# Designing a minibinder against a Paenibacillus NUDIX protein

The target was a NUDIX domain-containing protein from Paenibacillus.

Target sequence: MSHLDRDFRQYIKKTSKITVQVAILVKNKDGEVLLQQRAGAEEWGLPLGSMTPGESLEDAARRELWEETTLTAQDMTLISMFSGPEFKKVSKGGDEEFLVIALYEAKGLQSELDFKAEVNKALRFFGEPWSSVDLLSMALLGQFRSLKD

Starting binder: MGFEEIKRRLRAALRKYKNDPSPTAYNIRVFSRYVLRQIAENDLNDPAIRERIKFKARLLFKEIKKYAESQ

Predicted structure:
Amino acid sequence: MSHLDRDFRQYIKKTSKITVQVAILVKNKDGEVLLQQRAGAEEWGLPLGSMTPGESLEDAARRELWEETTLTAQDMTLISMFSGPEFKKVSKGGDEEFLVIALYEAKGLQSELDFKAEVNKALRFFGEPWSSVDLLSMALLGQFRSLKD
Amino acid sequence: MGFEEIKRRLRAALRKYKNDPSPTAYNIRVFSRYVLRQIAENDLNDPAIRERIKFKARLLFKEIKKYAESQ
């Protein structure tokens, strides 16, 4: 009796959580955007990762940029926050993760770009149109496509 | 350089630059905390993990040296 009830409760009890992430916009002098391709992925995306306990958003932005690219920046400017049901991930077990994403622009780069910073990852600057970019990054980049005439 | 020395130097950098308001010092503090976490949270018996962390540490020490010399 209790084993079946416990199993049923576990089956129907889904967890939902909110995860804060940062994404980093880096533009070169030609206005191209730095994207990364993780090992095994077909699509490119912005440098992006989770805020960890004890960090401010800016702490996380500076760390994530350096962690993913080895770049360091003098200025990290919060551009926009993204949230809502379109920023949901669903795990294999049906657990839901709702992302709150802080998009930062990095300026005043003070380090050399080292494309060997992480094993099994590619880093590249892209001009528009951004083909083969993941949906999340396209949504973030859509907010910063220049003002349309 | 071994991980105990890396940790010692990063903790010293955190103390030295605790109240330095410059963006460079801010980066040094953030990156030092990150490398210290990587050492604490990863399996250092894995050679690839060890070398990745040591690589990040060397980059950071280069930045620390460059900043110290500019002061």

All structures and binding effects described here were predicted by computer, not measured at the bench.

## Helix 3 and the start of helix 2

The first variant carried Leu59Phe in binder helix 3, where the leucine rested against target Thr70. It was predicted to bind far more loosely than the starting design. The phenylalanine kept that contact and also reached target Trp66, so the contacts alone did not explain the loss.

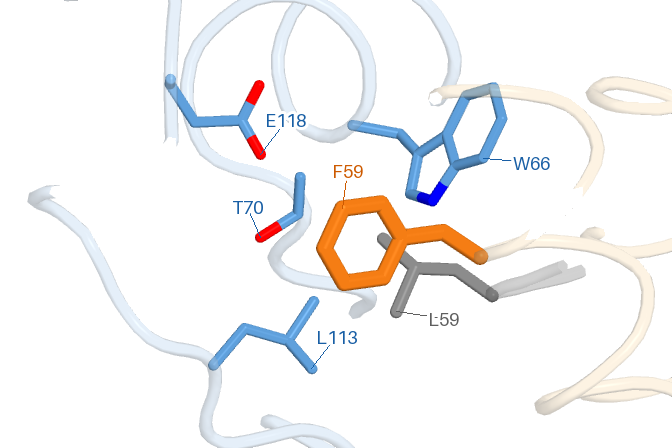
Leu59Phe, with the old side chain in gray, the new one in orange, and target residues including Trp66 and Thr70 in blue. These views use one predicted model apiece and draw its polar contacts as dashes; the description keeps to bonds found in a majority of the models.

Glu63His replaced a helix 3 glutamate that had no consistent partner on the target. The computed result was parity with the current lead, still the starting design. The histidine only grazed target Thr72 and Gln110, probably too lightly to matter, and binder Asn27 gained a hydrogen bond to that glutamine.

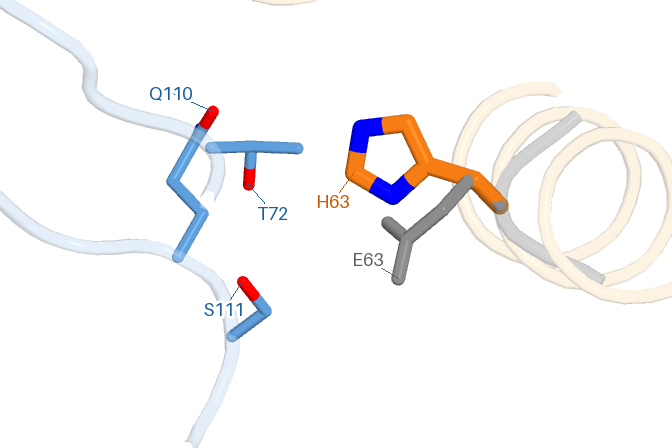
Glu63His beside target Thr72, Gln110 and Ser111.

Pro23Glu changed a helix 2 proline that lay against target Gln74. In the predictions it came out far behind the current lead. The glutamate still touched Gln74 and formed a salt bridge with target Arg62, but it also sat near target Glu58, while binder Tyr26 lost part of its hold on target Asp59. Charge repulsion and the disturbed tyrosine may have outweighed the new ion pair.

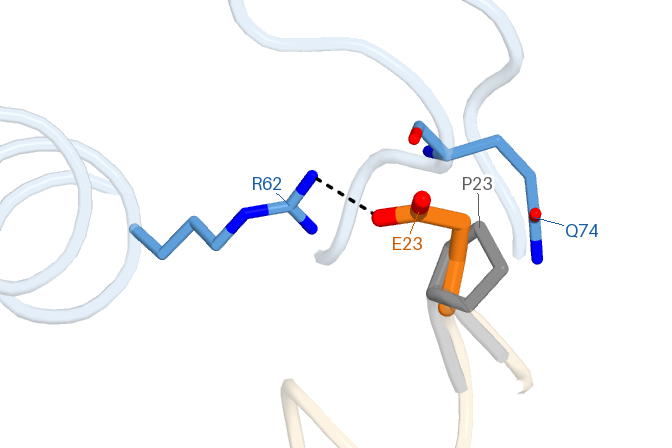
Pro23Glu with target Arg62 and Gln74.

Leu59His swapped the leucine on target Thr70 for a polar ring, and the resulting binder was modelled as much looser than the current lead. The histidine made only faint contact with target Trp66 and Thr70, and binder Tyr26 and Lys56 each lost a hydrogen bond to the target backbone. The ring apparently could not reproduce leucine's fit.

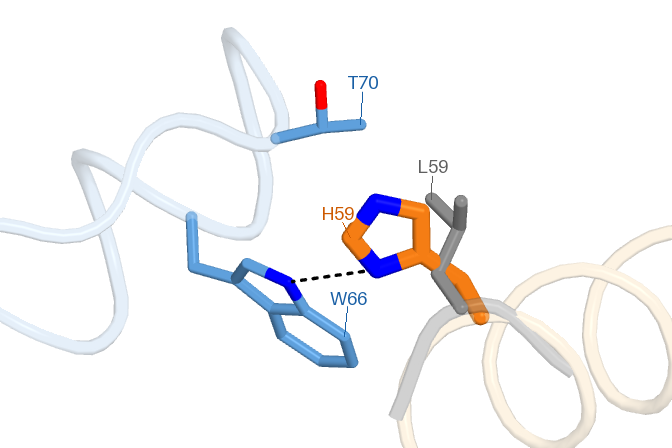
Leu59His next to target Trp66 and Thr70.

Phe55Trp enlarged a helix 3 aromatic that leaned on target Ala117. Predicted binding was about equal to that of the current lead, so the mutation was not kept. The indole touched target Thr70 as well as Ala117, suggesting room for a bigger ring but little reward for it.

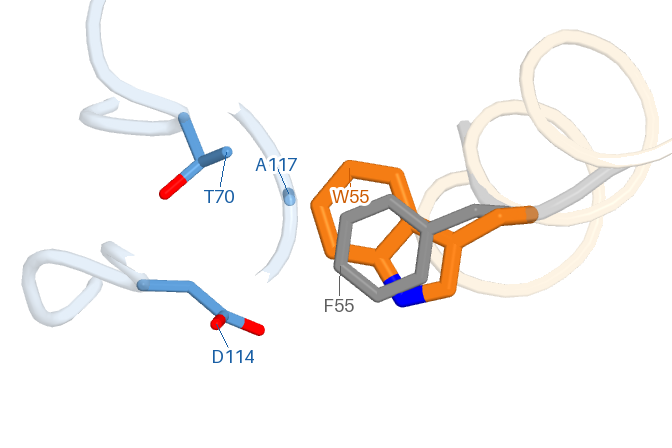
Phe55Trp near target Thr70, Asp114 and Ala117.

## Helix 2 against target Asp59

Val30Asn put an amide where the binder's valine nestled against target Asp59 and Arg63. The variant fell well behind the current lead in predicted binding. The asparagine hydrogen-bonded to the Asp59 backbone but gave up Arg63, and binder Pro23 and Tyr26 lost contacts too. Burying an amide means stripping away its water, a cost the new bond probably did not repay.

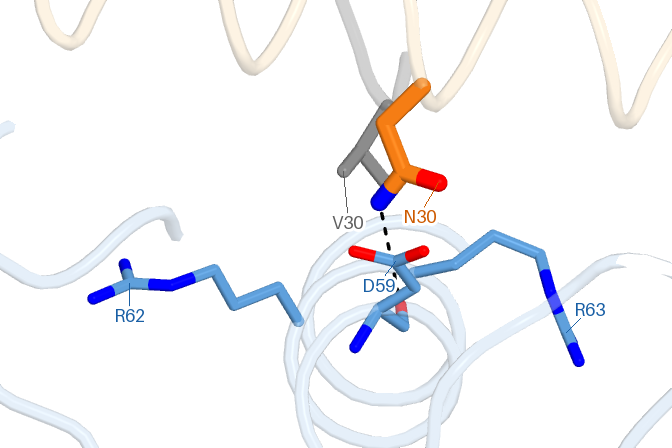
Val30Asn among target Asp59, Arg62 and Arg63.

Tyr26Phe removed the hydroxyl from a binder tyrosine that lay across target Glu58, Asp59 and Arg62 and hydrogen-bonded to both the side chain and backbone of Asp59. The result was a far weaker predicted binder than the current lead. It could not be placed reliably on the target, so its contacts were unknown. Since only the hydroxyl had gone, a polar link to Asp59 likely helped anchor the helix.

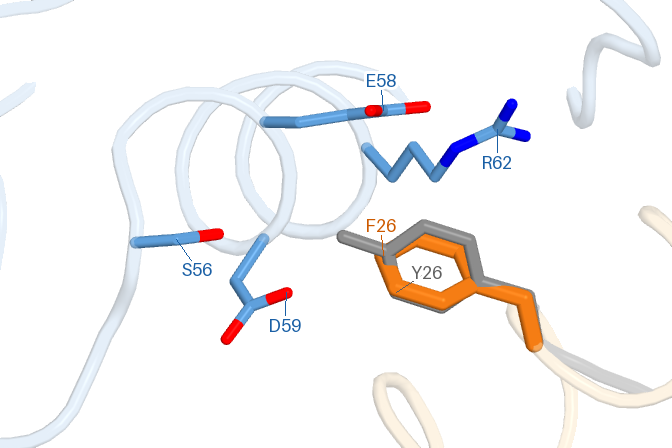
Tyr26Phe laid onto the earlier design's pose, with target Glu58, Asp59 and Arg62.

Val30Ile added one carbon to the valine sitting on target Asp59 and Arg63. The computed result was a loss relative to the current lead. Isoleucine kept both partners, and binder Tyr34 gained a hydrogen bond to target Glu67, so the contacts offered no clear cause. Perhaps the space was already filled by valine.

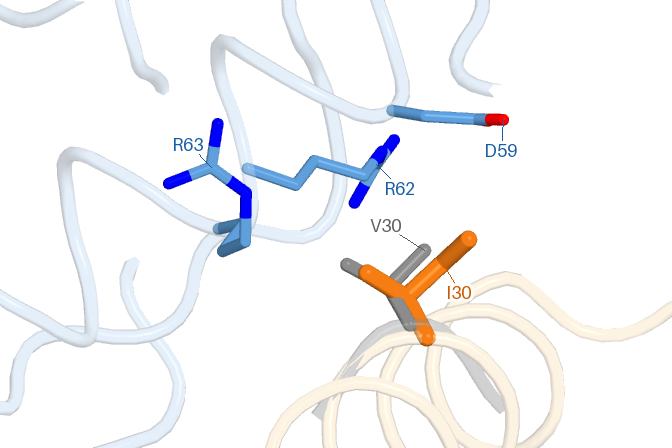
Val30Ile with target Asp59, Arg62 and Arg63.

## Helix 3 against the target's Thr70 and Thr72 loop

Leu59Ser shortened the binder side chain that met target Thr70. The prediction placed it behind the current lead. Serine no longer reached Thr70 and just brushed target Trp66, so lost nonpolar packing was the likely cost.

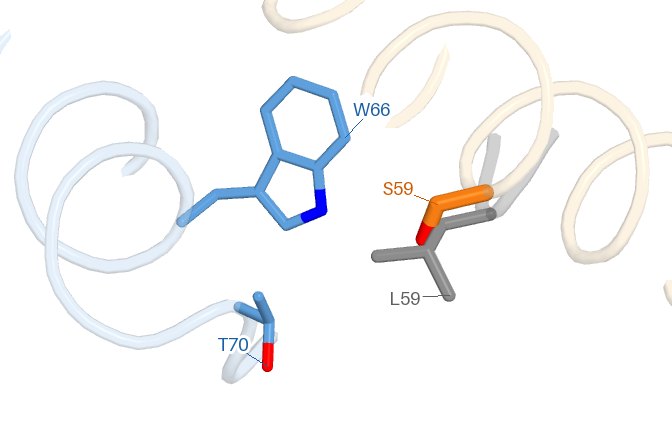
Leu59Ser beside target Trp66 and Thr70.

Leu59Tyr put a phenol in place of the same leucine on target Thr70, giving a binder expected to be looser than the current lead. The tyrosine settled against target Trp66 and left Thr70. With three different rings and a small polar residue all doing worse, the site seemed to prefer leucine's branched aliphatic shape.

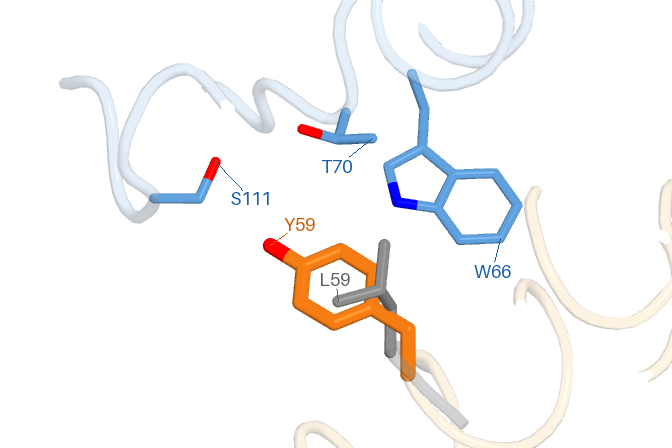
Leu59Tyr near target Trp66, Thr70 and Ser111.

Glu63Met returned to the binder glutamate that lacked a lasting target contact. The modelled result was a gain in binding, and this variant became the current lead. Methionine lay against target Thr72. Its flexible, nonpolar chain probably covered surface that glutamate had left unused and histidine had only skimmed.

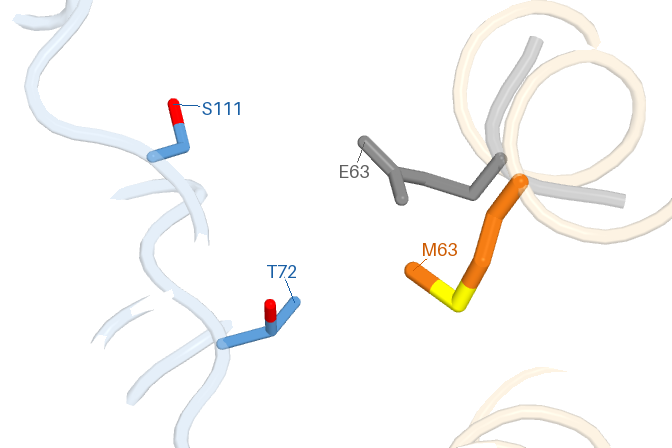
Glu63Met with target Thr72 and Ser111.

## Polar side chains along helix 2

Tyr26Arg, added on top of Glu63Met, replaced the tyrosine that spanned target Glu58, Asp59 and Arg62 and hydrogen-bonded to Asp59. It came out ahead in predicted binding, and the double mutant became the current lead. The arginine lay along Glu58 and Arg62 and formed salt bridges with Glu58 and Asp59. Pairing with both acids apparently outweighed the nearby positive charge of Arg62. Unlike phenylalanine, arginine preserved a polar link to this patch.

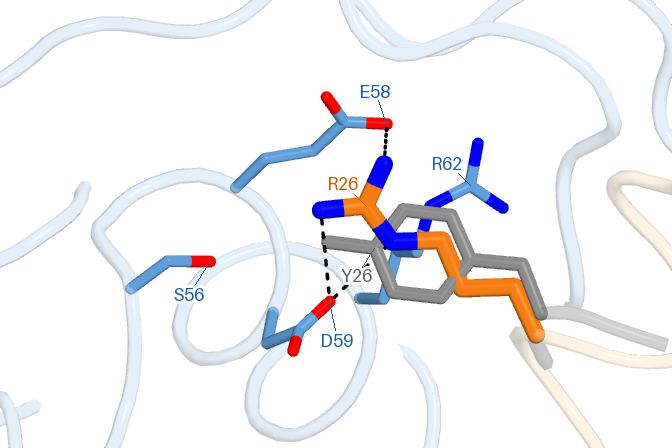
Tyr26Arg among target Ser56, Glu58, Asp59 and Arg62.

Asn27Val removed a binder amide that hydrogen-bonded to target Arg62 and the backbone of target Ala73. The variant was predicted to bind much more weakly than the current lead. Valine touched target Arg62 and Trp66, but the binder shifted, pulling its Phe31 off target Thr72 and its Tyr34 off Trp66. The amide's directional bonds had probably helped hold helix 2 in register.

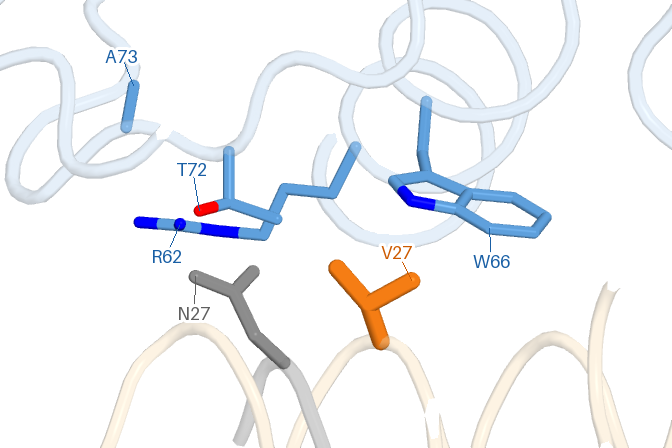
Asn27Val with target Arg62, Trp66, Thr72 and Ala73.

Arg37Glu reversed the charge of a binder arginine that sat near target Arg63 and by now lacked its original salt bridge to target Glu55. Computed binding matched the current lead, which stayed unchanged. The glutamate found no stable partner, suggesting that this position was too peripheral for its charge to matter much.

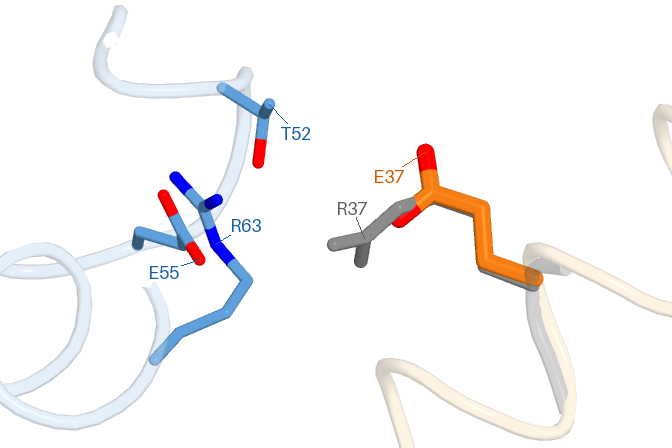
Arg37Glu near target Thr52, Glu55 and Arg63.

Asn27Tyr put a large ring in place of the amide bonded to target Arg62 and Ala73. The prediction left it far behind the current lead, with no trustworthy binding arrangement to inspect. Tyrosine can form hydrogen bonds, but presumably not with the short reach and geometry of asparagine.

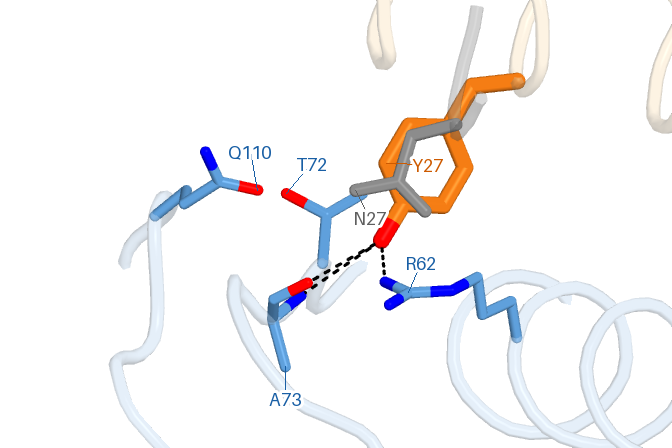
Asn27Tyr laid onto the earlier design's pose, with target Arg62, Thr72, Ala73 and Gln110.

## The nonpolar contacts and the neighbouring acidic patch

Phe31Leu trimmed a helix 2 residue that touched target Trp66 and Thr72. The binder was modelled as about as tight as the current lead, and phenylalanine was retained. Leucine held on to Trp66 but not Thr72, while binder Asn27 picked up contact with Thr72 and a hydrogen bond to target Gln110, which may have compensated.

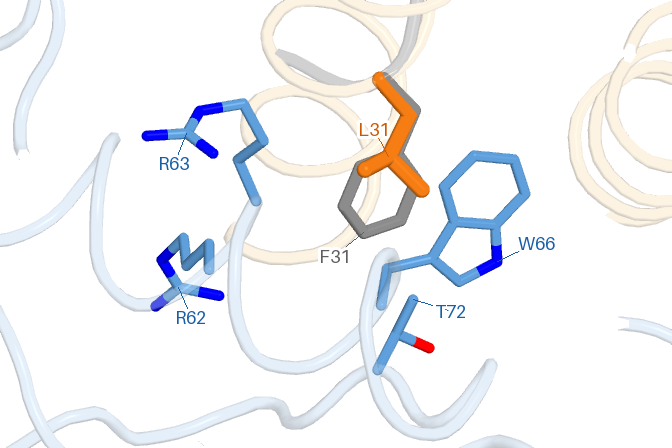
Phe31Leu beside target Arg62, Arg63, Trp66 and Thr72.

Val30Ala cut back the valine resting on target Asp59 and Arg63. The result was a large predicted loss against the current lead. Alanine reached only Asp59 and the binder moved, with its Pro23 and Thr24 leaving target Gln74 and its Arg26 no longer lying along target Glu58. Taken with the asparagine and isoleucine variants, this pointed to a closely sized nonpolar site.

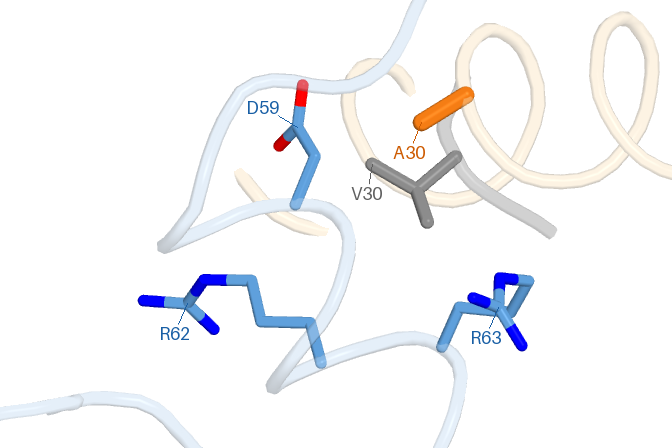
Val30Ala with target Asp59, Arg62 and Arg63.

Phe55Trp was tried again, now in the double mutant, at the ring that met target Ala117. It came out level with the current lead in predicted binding and was not carried forward. Tryptophan touched target Thr70, Asp114 and Ala117, but as before, wider contact brought no evident benefit.

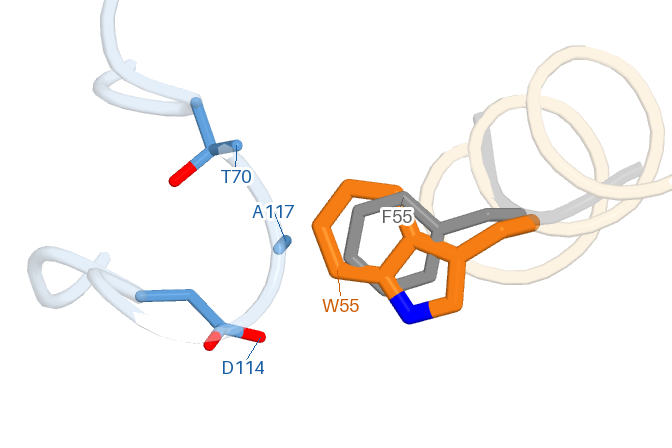
Phe55Trp alongside target Thr70, Asp114 and Ala117.

Arg26Asn shortened and neutralized the binder arginine that paired with target Glu58 and Asp59 and lay against target Arg62. The variant was predicted to be a looser binder than the current lead. Asparagine scarcely reached those residues, so polarity alone seemed insufficient without the length to deliver it.

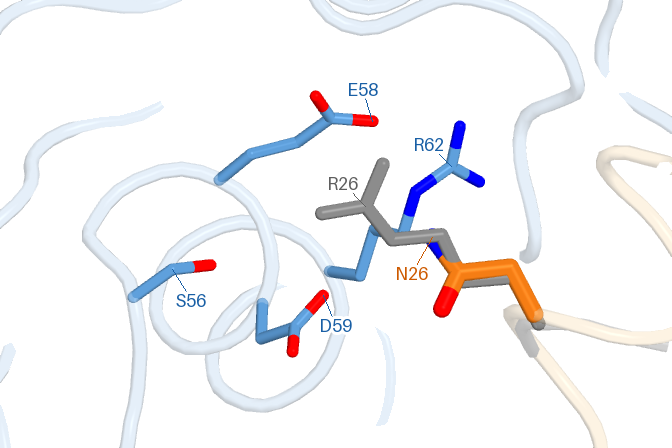
Arg26Asn among target Ser56, Glu58, Asp59 and Arg62.

## The whole interface

The best design was Tyr26Arg/Glu63Met, predicted to bind far better than the starting design. Each mutation had brought its own computed gain when introduced.

Final binder: MGFEEIKRRLRAALRKYKNDPSPTARNIRVFSRYVLRQIAENDLNDPAIRERIKFKARLLFKMIKKYAESQ

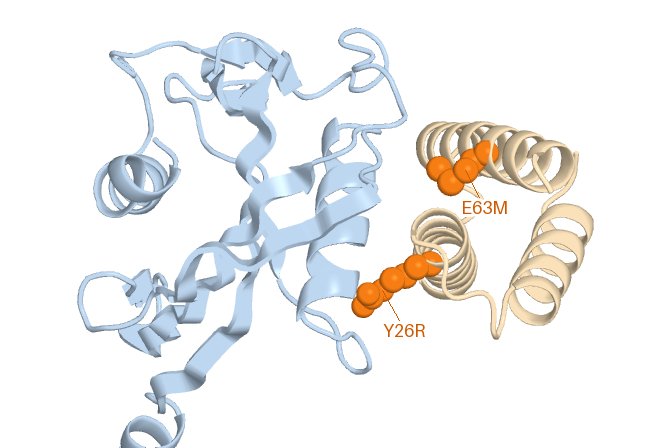
The final complex, with the target in pale blue, the binder in pale orange, and binder Arg26 and Met63 as orange spheres.

The predictions favored a binder that laid helix 2 along the target helix running from Glu58 to Glu67. Binder position 26 needed a long hydrogen-bond donor able to reach the acidic patch of target Glu58 and Asp59, and arginine was the best tried. Position 27 favored asparagine, bonded to target Arg62 and the Ala73 backbone. Position 30 favored valine over smaller, larger or polar replacements, and position 23 preferred proline to glutamate.

On binder helix 3, the predictions favored nonpolar, nonaromatic side chains facing the target loop: Leu59 on target Thr70 and Met63 on target Thr72. Target Trp66 was surrounded by binder Phe31, Tyr34, Val35, Lys56 and Leu60, with the lysine also bonding to the target backbone and target Glu118. Of that group only Phe31 was mutated, so the importance of the others was inferred from the modelled structure alone.

The binder tolerated leucine at 31, glutamate at 37 and tryptophan at 55 without predicted benefit. The changes to avoid were losing reach or polarity at 26, replacing the amide at 27, resizing 30, adding an acid at 23, and putting a ring or a small polar residue at 59.